Interviewer: The target is pyridoxamine 5'-phosphate oxidase from Bacillota.

Target sequence: MDEVLKFLTDNKVFYLATVNGDAPALRPFGFAMKYNNKLYFCTANTKNVYKQLKANPKMQISATSPEGKWLRLNGKAVFNTSKESQEAVLNTMPMLKNMYTVGDPTFETFYIDQADATFYDMQGNSHNVKF

Starting minibinder: GSEEAEIARFLRELSKHYSPRSVNVVREAIEKGNIDFKKVEAEWKELVRRAEGGKESAEAYVKLSDWMRVLMAVLSQ

Folding the sequences together gives this model.
Amino acid sequence: MDEVLKFLTDNKVFYLATVNGDAPALRPFGFAMKYNNKLYFCTANTKNVYKQLKANPKMQISATSPEGKWLRLNGKAVFNTSKESQEAVLNTMPMLKNMYTVGDPTFETFYIDQADATFYDMQGNSHNVKF
Amino acid sequence: GSEEAEIARFLRELSKHYSPRSVNVVREAIEKGNIDFKKVEAEWKELVRRAEGGKESAEAYVKLSDWMRVLMAVLSQ
């Protein structure tokens, strides 16, 4: 998990895919943290990504580095929002205080379960981690 | 009022560095109350001040670029 977190945070922006009925949906994300030994993300429950993950928790993340390495991460979203997890988000990335406060009923946190991550390089190498 | 003028100046400053589409995302977020204008403006001004201060300017420009990239991603998700 630590290698995935480092890759996502070093490269700043990653893309999260969801199932929207019988079609894919995709949007940028900019936050990830380790919290209670899980890889956490956040969103607002007014967003389509929230509604889609509640309807079908299957998700995929893709990210790239300037060196031409990339990550493909599969798993299932598990929403687990508390004042403590919200506080952890805002402590990890204070910029998010521009959008959220602790206790905001729209502010949701979720972790990825059954995670299956593959890292690739331009030389044809890959490696896999699961958590 | 006065706050509307401050918002307009802020968006004009952003447009010097970012596309009209990116600036419009920020404008809409402020207008809809999805973002606290005063907090965002304060953070941006501090990053610009450090970038233009000369002493840490290269690192500060990288931080400013990363800040905007992450803000756009969070607002657009």
């Amino acid at each position: 998990m630590d290698e995935v977190l480092k890759f996502l945070t070093d490269n700043k922006v990653f893309y999260l895919a969801t199932v929207n009925g019988d079609a894919p949906a995709l949007r940028p994300f900019g936050f990830a943290m380790k919290y209670n030994n899980k890889l956490y993300f956040c969103t607002a429950n007014t967003k389509n990504v929230y509604k889609q993950l509640k309807a079908n928790p299957k998700m995929q993340i893709s990210a790239t580095s300037p060196e031409g390495k990339w990550l493909r991460l599969n798993g299932k979203a598990v929403f687990n929002t508390s004042k403590e997890s919200q506080e952890a988000v805002l402590n990890t990335m204070p910029m998010l205080k521009n959008m959220y406060t602790v206790g905001d009923p729209t502010f949701e946190t979720f972790y990825i379960d059954q995670a299956d991550a593959t890292f690739y390089d331009m030389q044809g190498n890959s490696h896999n981690v699961k958590f | 009022g006065s706050e509307e003028a401050e918002i307009a100046r802020f968006l004009r400053e952003l447009s010097k560095h970012y596309s009209p589409r990116s600036v419009n995302v920020v404008r809409e977020a402020i207008e809809k109350g999805n973002i606290d204008f005063k907090k965002v403006e304060a953070e941006w001004k501090e990053l610009v001040r450090r970038a233009e201060g000369g002493k840490e300017s290269a690192e500060a420009y990288v931080k400013l670029s990363d800040w905007m990239r992450v803000l756009m991603a969070v607002l657009s998700q």

Designer: All structures and changes in binding here are computed, not measured.

Interviewer: The first step changes the binder's Glu43 to Gln and Ser76 to Asn. What do the original residues touch?

Designer: Glu43 hydrogen-bonds to target Asn98, and Ser76 rests on target Pro28. Predicted affinity rises sharply, making this design the parent. Gln43 keeps the Asn98 bond and adds one to the target's Met95 backbone, while Asn76 only grazes the surface. An amide can donate a hydrogen bond where a carboxylate cannot, which may explain the gain, though neither substitution is tested alone.

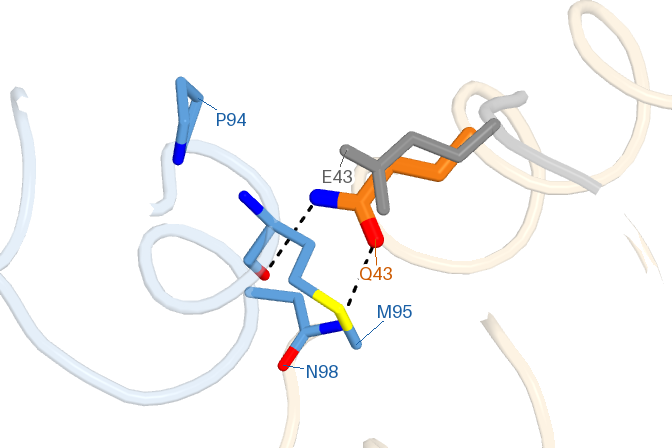
Glu43 to Gln near target Pro94, Met95 and Asn98, with the old side chain gray, the new one orange and target residues blue. In every panel, a dashed line is a polar contact in that particular model; some don't hold up in repeat predictions, and the text doesn't count them.

Interviewer: What about Val40 to Ile with Gln77 to Val?

Designer: Val40 touches target Asn98, and Gln77 hydrogen-bonds to target Thr43 and the Cys42 backbone. The variant ranks far lower. Ile40 still meets Asn98, but Val77 retains only a contact with target Phe29, so the lost hydrogen bonds are the likely cost.

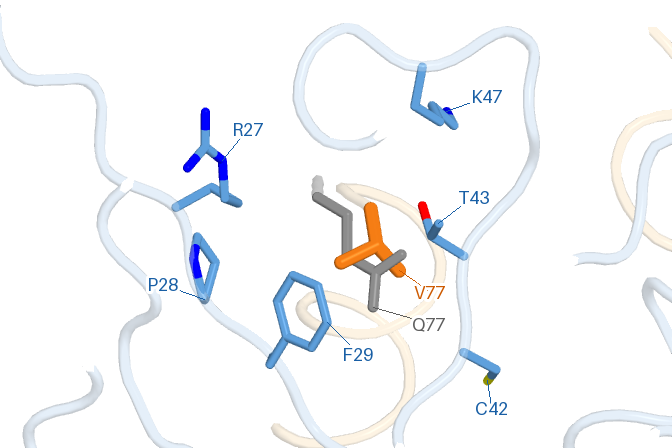
Gln77 to Val near target Phe29, Cys42, Thr43 and Lys47.

Interviewer: And Arg69 to Leu with Ala73 to Val?

Designer: Arg69 bonds to the target's Asn11 backbone, and Ala73 nestles against its Val13, Pro28 and Phe29. By the model, binding is much less likely, with no reliable placement. Leucine cannot make that bond, and valine may crowd alanine's site.

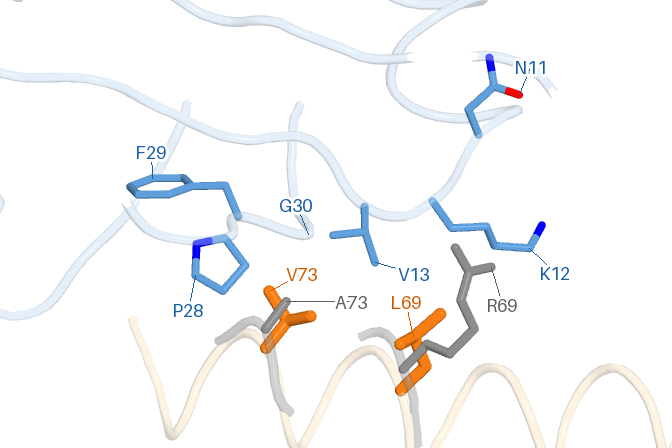
Arg69 to Leu and Ala73 to Val near target Asn11, Val13, Pro28 and Phe29.

Interviewer: Next come Asn34 to Lys and Lys39 to Ile.

Designer: Asn34 skims target Asn98 and Met99, while Lys39 lies against Asn98. This pair ranks higher and becomes the parent. Lys34 remains peripheral, but Ile39 touches target Lys97 as well as Asn98. Removing a positive charge near that lysine and adding nonpolar contact plausibly helps.

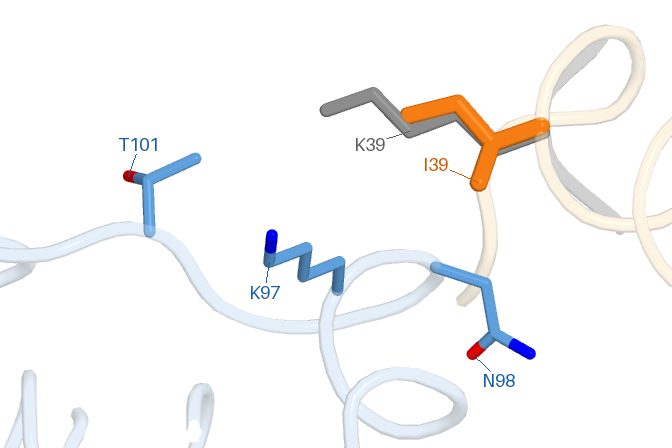
Lys39 to Ile near target Lys97 and Asn98.

Interviewer: How do Gln43 to His and Leu71 to Met fare?

Designer: In this parent, Gln43 bonds to target Asn98 and the backbone of Pro94 and Met95, and Leu71 leans on Met95. Predicted affinity falls steeply. The complex is too uncertain to interpret, but a rigid ring may not reproduce glutamine's bonds.

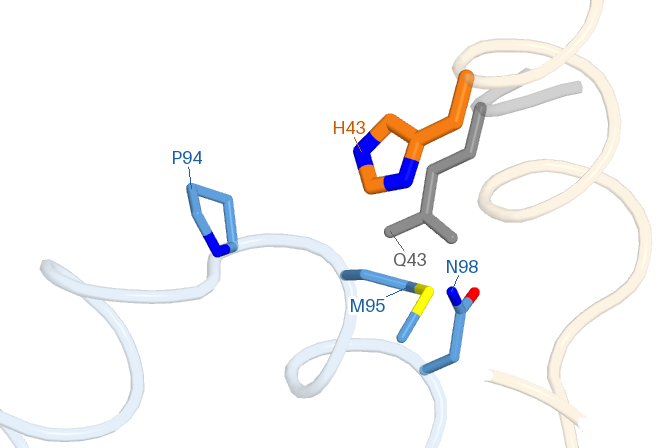
Gln43 to His near target Pro94, Met95 and Asn98.

Interviewer: Suppose it is Gln43 to Met, with Ile35 to Leu.

Designer: Gln43 has those same bonds, and Ile35 covers target Asn98 and Met99. The design ranks far below the parent, and its position is unresolved. Methionine has roughly glutamine's length without the amide, suggesting that size alone is insufficient.

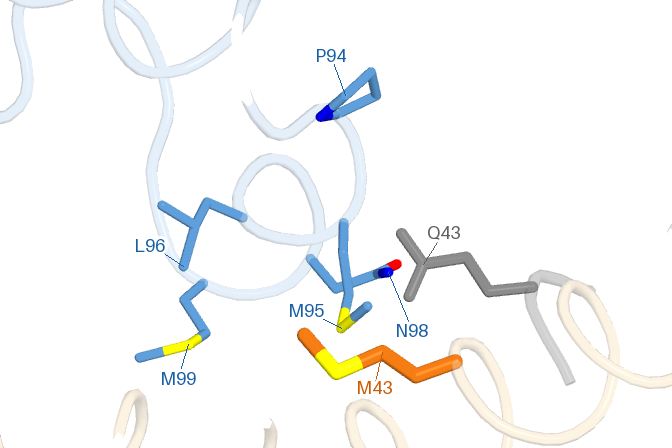
Gln43 to Met near target Pro94, Met95 and Asn98.

Interviewer: What happens with Ile35 to Trp and Val74 to Phe?

Designer: Both original residues touch target Met99, with Ile35 also on Asn98 and Val74 on Leu96. Predicted affinity drops a long way, and no dependable complex emerges. Either aromatic ring could be too bulky.

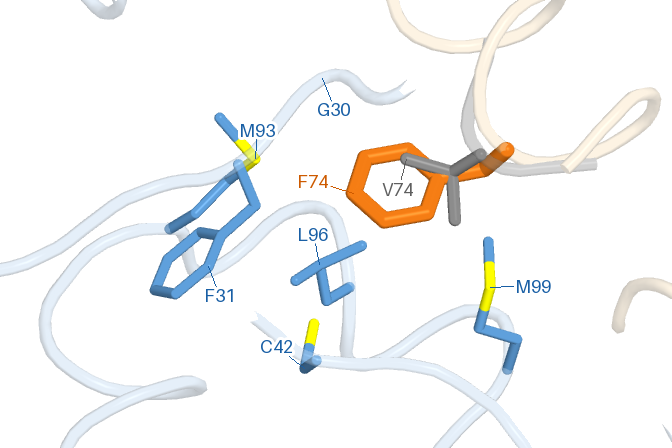
Val74 to Phe near target Gly30, Leu96 and Met99.

Interviewer: Then Ile39 to Val and Leu71 to Val?

Designer: Ile39 spans target Lys97 and Asn98, and Leu71 meets target Met95. The result ranks much lower. Val39 no longer reaches Lys97, while Val71 still touches Met95. That small difference hardly explains the size of the drop, though valine also tends to destabilize helices.

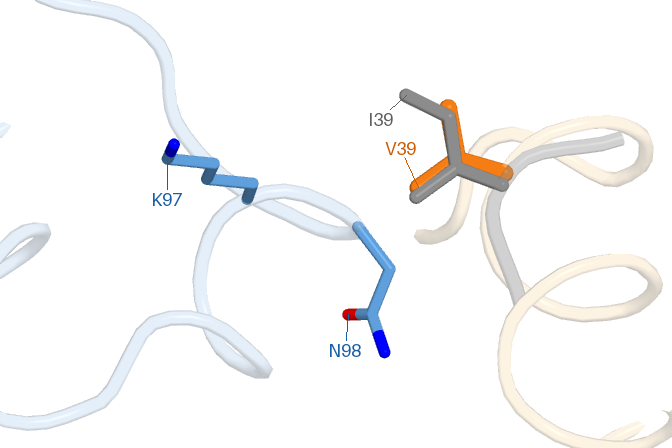
Ile39 to Val near target Lys97 and Asn98.

Interviewer: The next step pairs Val40 to Lys with Arg69 to Gln.

Designer: Val40 sits against target Asn98, and Arg69 engages the target's Asn11 backbone and Val13. The model finds binding far less likely and cannot settle on an arrangement. Glutamine may fall short of Asn11, or lysine may fit poorly in valine's place.

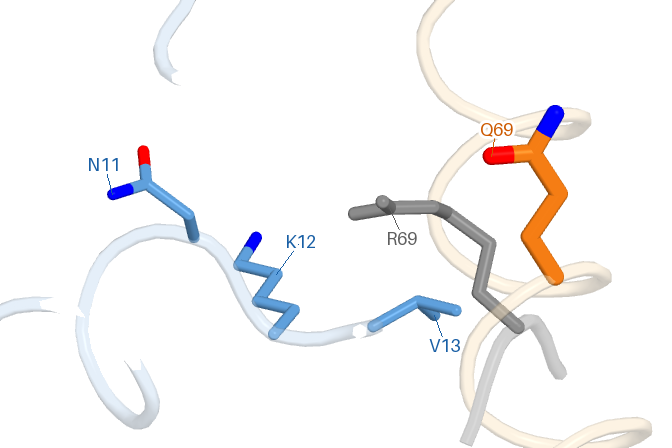
Arg69 to Gln near target Asn11, Lys12 and Val13.

Interviewer: What of Leu71 to Ala with Gln77 to Lys?

Designer: Leu71 contacts target Met95, while Gln77 bonds to target Thr43 and touches Phe29 and Lys47. The ranking falls heavily, with no trustworthy pose. Alanine probably gives up packing, and lysine would bring a like charge near Lys47.

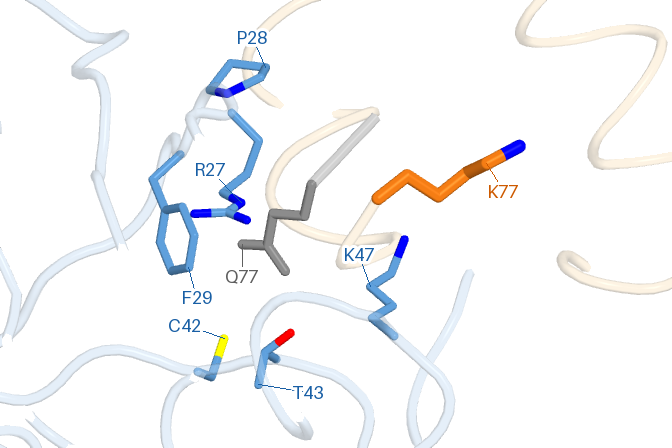
Gln77 to Lys, laid onto the parent's pose, near target Phe29, Thr43 and Lys47.

Interviewer: And Ile39 to Tyr with Gln77 to Thr?

Designer: Ile39 lies along target Lys97 and Asn98, and Gln77 reaches target Thr43. Predicted affinity is far lower, and the docking is uncertain. Threonine is polar but perhaps too short, and tyrosine's bulk could also interfere.

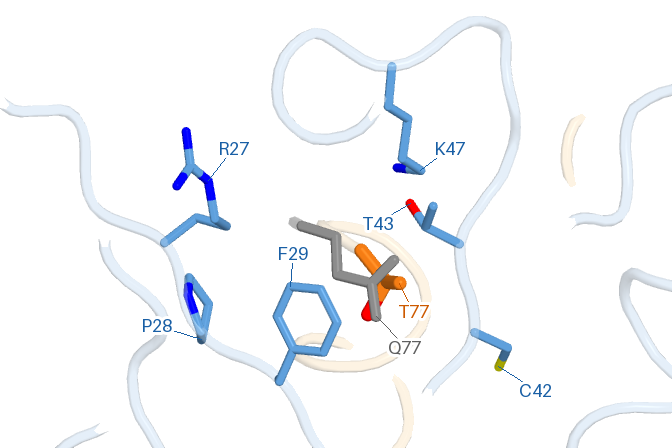
Gln77 to Thr, laid onto the parent's pose, near target Phe29, Thr43 and Lys47.

Interviewer: Now take Lys34 to Val, Val40 to Tyr and Ala73 to Ile.

Designer: Lys34 brushes the target, Val40 touches its Asn98, and Ala73 faces its Val13, Pro28 and Phe29. Together they rank far lower. Ile73 adds contact with target Gly30, and binder Asp66 gains a salt bridge to target Lys12. However, binder Arg69 loses its Asn11 bond and sits near that positive lysine. The extra bulk may displace the helix.

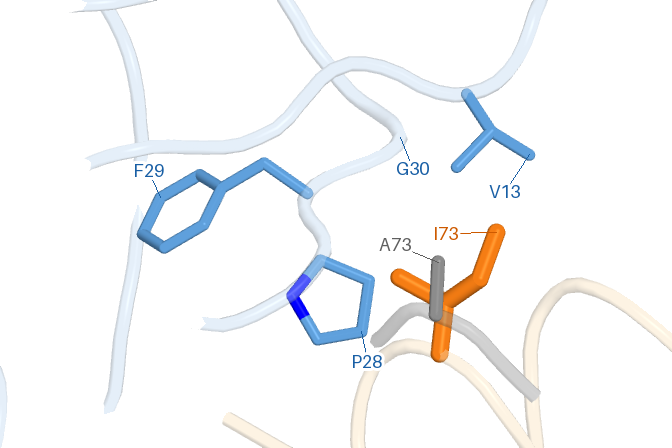
Ala73 to Ile near target Val13, Pro28, Phe29 and Gly30.

Interviewer: How about Ile39 to Val, Ala73 to Asn and Gln77 to Ala?

Designer: These residues touch target Lys97, Pro28 and Thr43, respectively, among others. Binding becomes much less likely by the model, which offers no clear placement. Alanine cannot make Gln77's side-chain bonds, and asparagine may be too large at 73, but the effects cannot be separated.

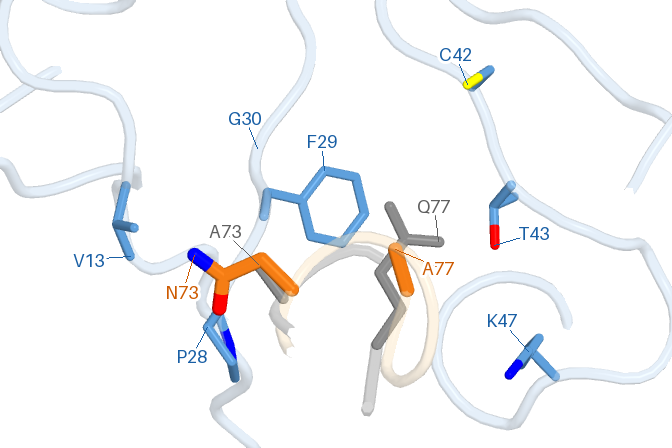
Gln77 to Ala and Ala73 to Asn near target Val13, Pro28, Phe29 and Thr43.

Interviewer: What comes of Ile35 to Tyr and Ile39 to Glu?

Designer: The two isoleucines cover the target's stretch from Lys97 to Met99. Their replacement ranks far lower, without a credible complex. Glutamate might have paired with Lys97, but this stretch seems to prefer compact nonpolar partners.

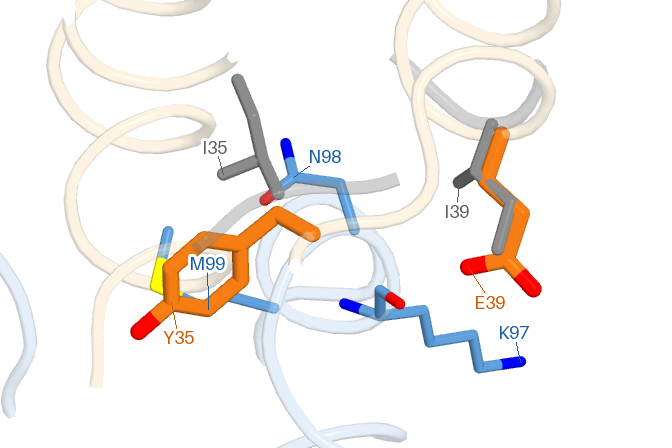
Ile35 to Tyr and Ile39 to Glu, laid onto the parent's pose, near target Lys97, Asn98 and Met99.

Interviewer: And Leu71 to Lys with Val74 to Ile?

Designer: Leu71 rests on target Met95, and Val74 on target Leu96 and Met99. Predicted affinity plunges, and the binder's location is unclear. A charge against methionine is probably costly, and isoleucine may crowd position 74.

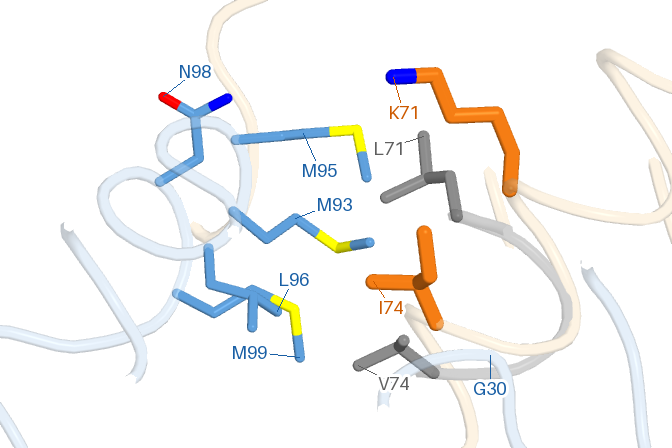
Leu71 to Lys and Val74 to Ile near target Met95, Leu96 and Met99.

Interviewer: This step combines Arg50 to Lys, Val62 to Lys and Val74 to Asn.

Designer: Arg50 and Val62 make no lasting target contact, while Val74 touches target Leu96 and Met99. Predicted affinity rises, and this is the new parent. Lys50 stays clear, Lys62 grazes target Lys12, and Asn74 keeps valine's contacts while adding target Gly30. A small polar group may suit the backbone there, although the lysines could contribute too.

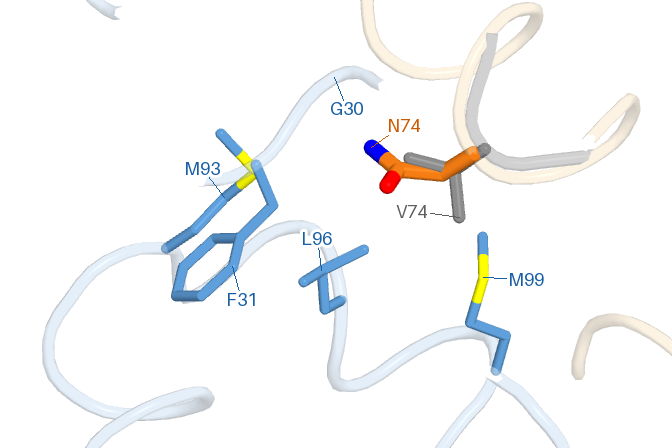
Val74 to Asn near target Gly30, Leu96 and Met99.

Interviewer: What about Asp66 to Glu and Leu75 to Phe?

Designer: Asp66 touches target Lys12. Leu75 meets target Met99 and bonds through its backbone to target Lys47. The variant ranks lower. Both replacements keep those contacts, and binder Asn74 gains bonds to the target's backbone, but binder Ile35 loses Met99 and Arg69 loses its Asn11 bond. The larger side chains may unsettle their neighbors.

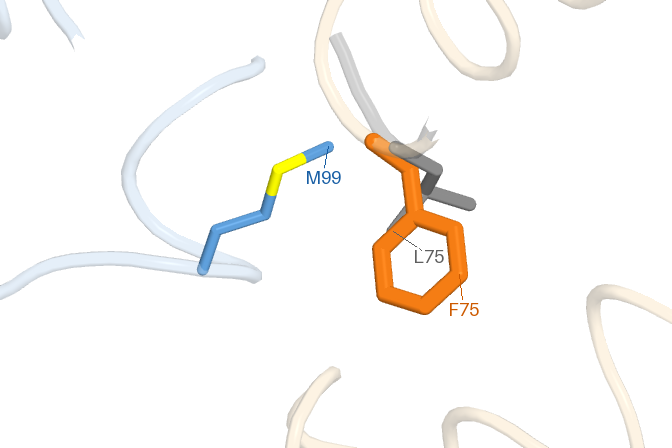
Leu75 to Phe near target Met99.

Interviewer: And Ile35 to Leu with Val70 to Lys?

Designer: Ile35 contacts target Asn98 and Met99, and Val70 contacts target Lys12, Met93 and Met95. By the model, this is less likely to bind. Leu35 loses Met99, while Lys70 loses Lys12 and puts a charge by the methionines. Either could account for the decline.

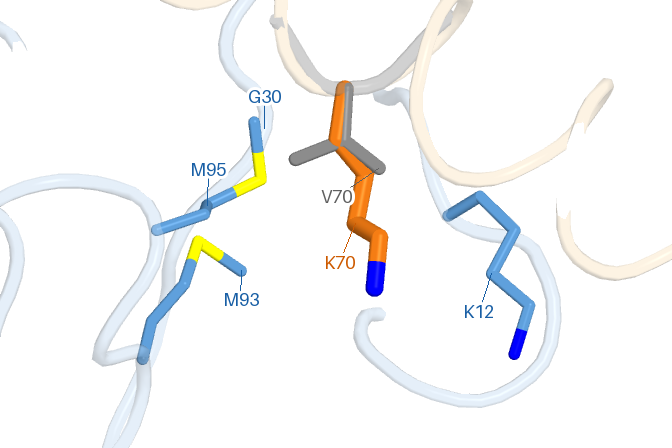
Val70 to Lys near target Lys12, Met93 and Met95.

Interviewer: How do Asp36 to Leu and Arg69 to Leu compare?

Designer: Asp36 forms a backbone-to-backbone bond with target Asn98, and Arg69 holds the target's Asn11 backbone and Val13. Predicted affinity falls. Leu36 preserves its bond, but Leu69 loses Asn11 and scarcely reaches Val13, making position 69 the likelier cause.

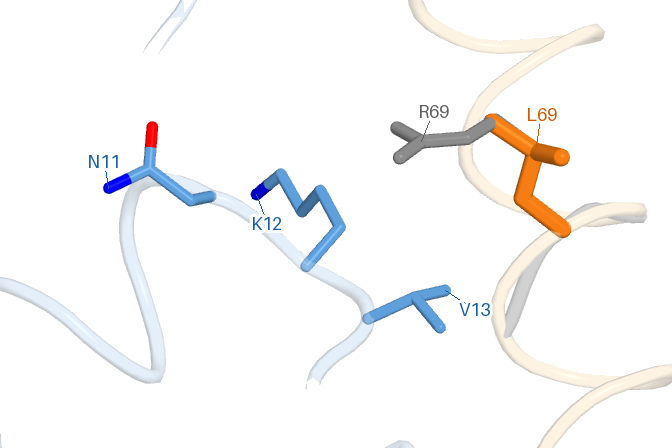
Arg69 to Leu near target Asn11, Lys12 and Val13.

Interviewer: Which design ranks highest overall?

Designer: The one carrying Asn34 to Lys, Lys39 to Ile, Glu43 to Gln, Arg50 to Lys, Val62 to Lys, Val74 to Asn and Ser76 to Asn. It ranks far above the start, with a confidently predicted interface.

Its sequence: GSEEAEIARFLRELSKHYSPRSVNVVREAIEKGKIDFKIVEAQWKELVRKAEGGKESAEAYKKLSDWMRVLMANLNQ

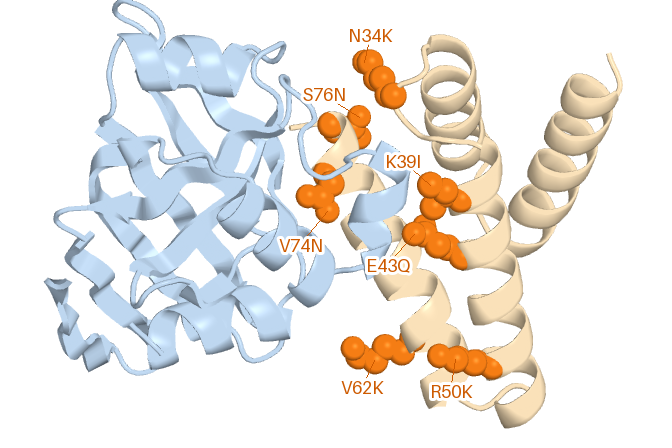
The final complex, with the target pale blue, the binder pale orange and side chains that differ from the start as orange spheres.

Interviewer: What does this target want from a binder?

Designer: The predictions favor long polar side chains at three binder positions: Gln43 for target Asn98 and the nearby backbone, Arg69 for the target's Asn11 backbone, and Gln77 for target Cys42 and Thr43. They also favor aliphatic Ile35, Ile39, Val40, Val70, Leu71 and Leu75 against the target's stretch from Met93 to Met99, with tiny Ala73 by target Pro28 and small, polar Asn74 by target Gly30.

Because substitutions come in groups, each preference is an inference. The pattern argues against new aromatic bulk, enlarging position 73, placing charges against the methionines, and shortening or removing the side chains that form those hydrogen bonds.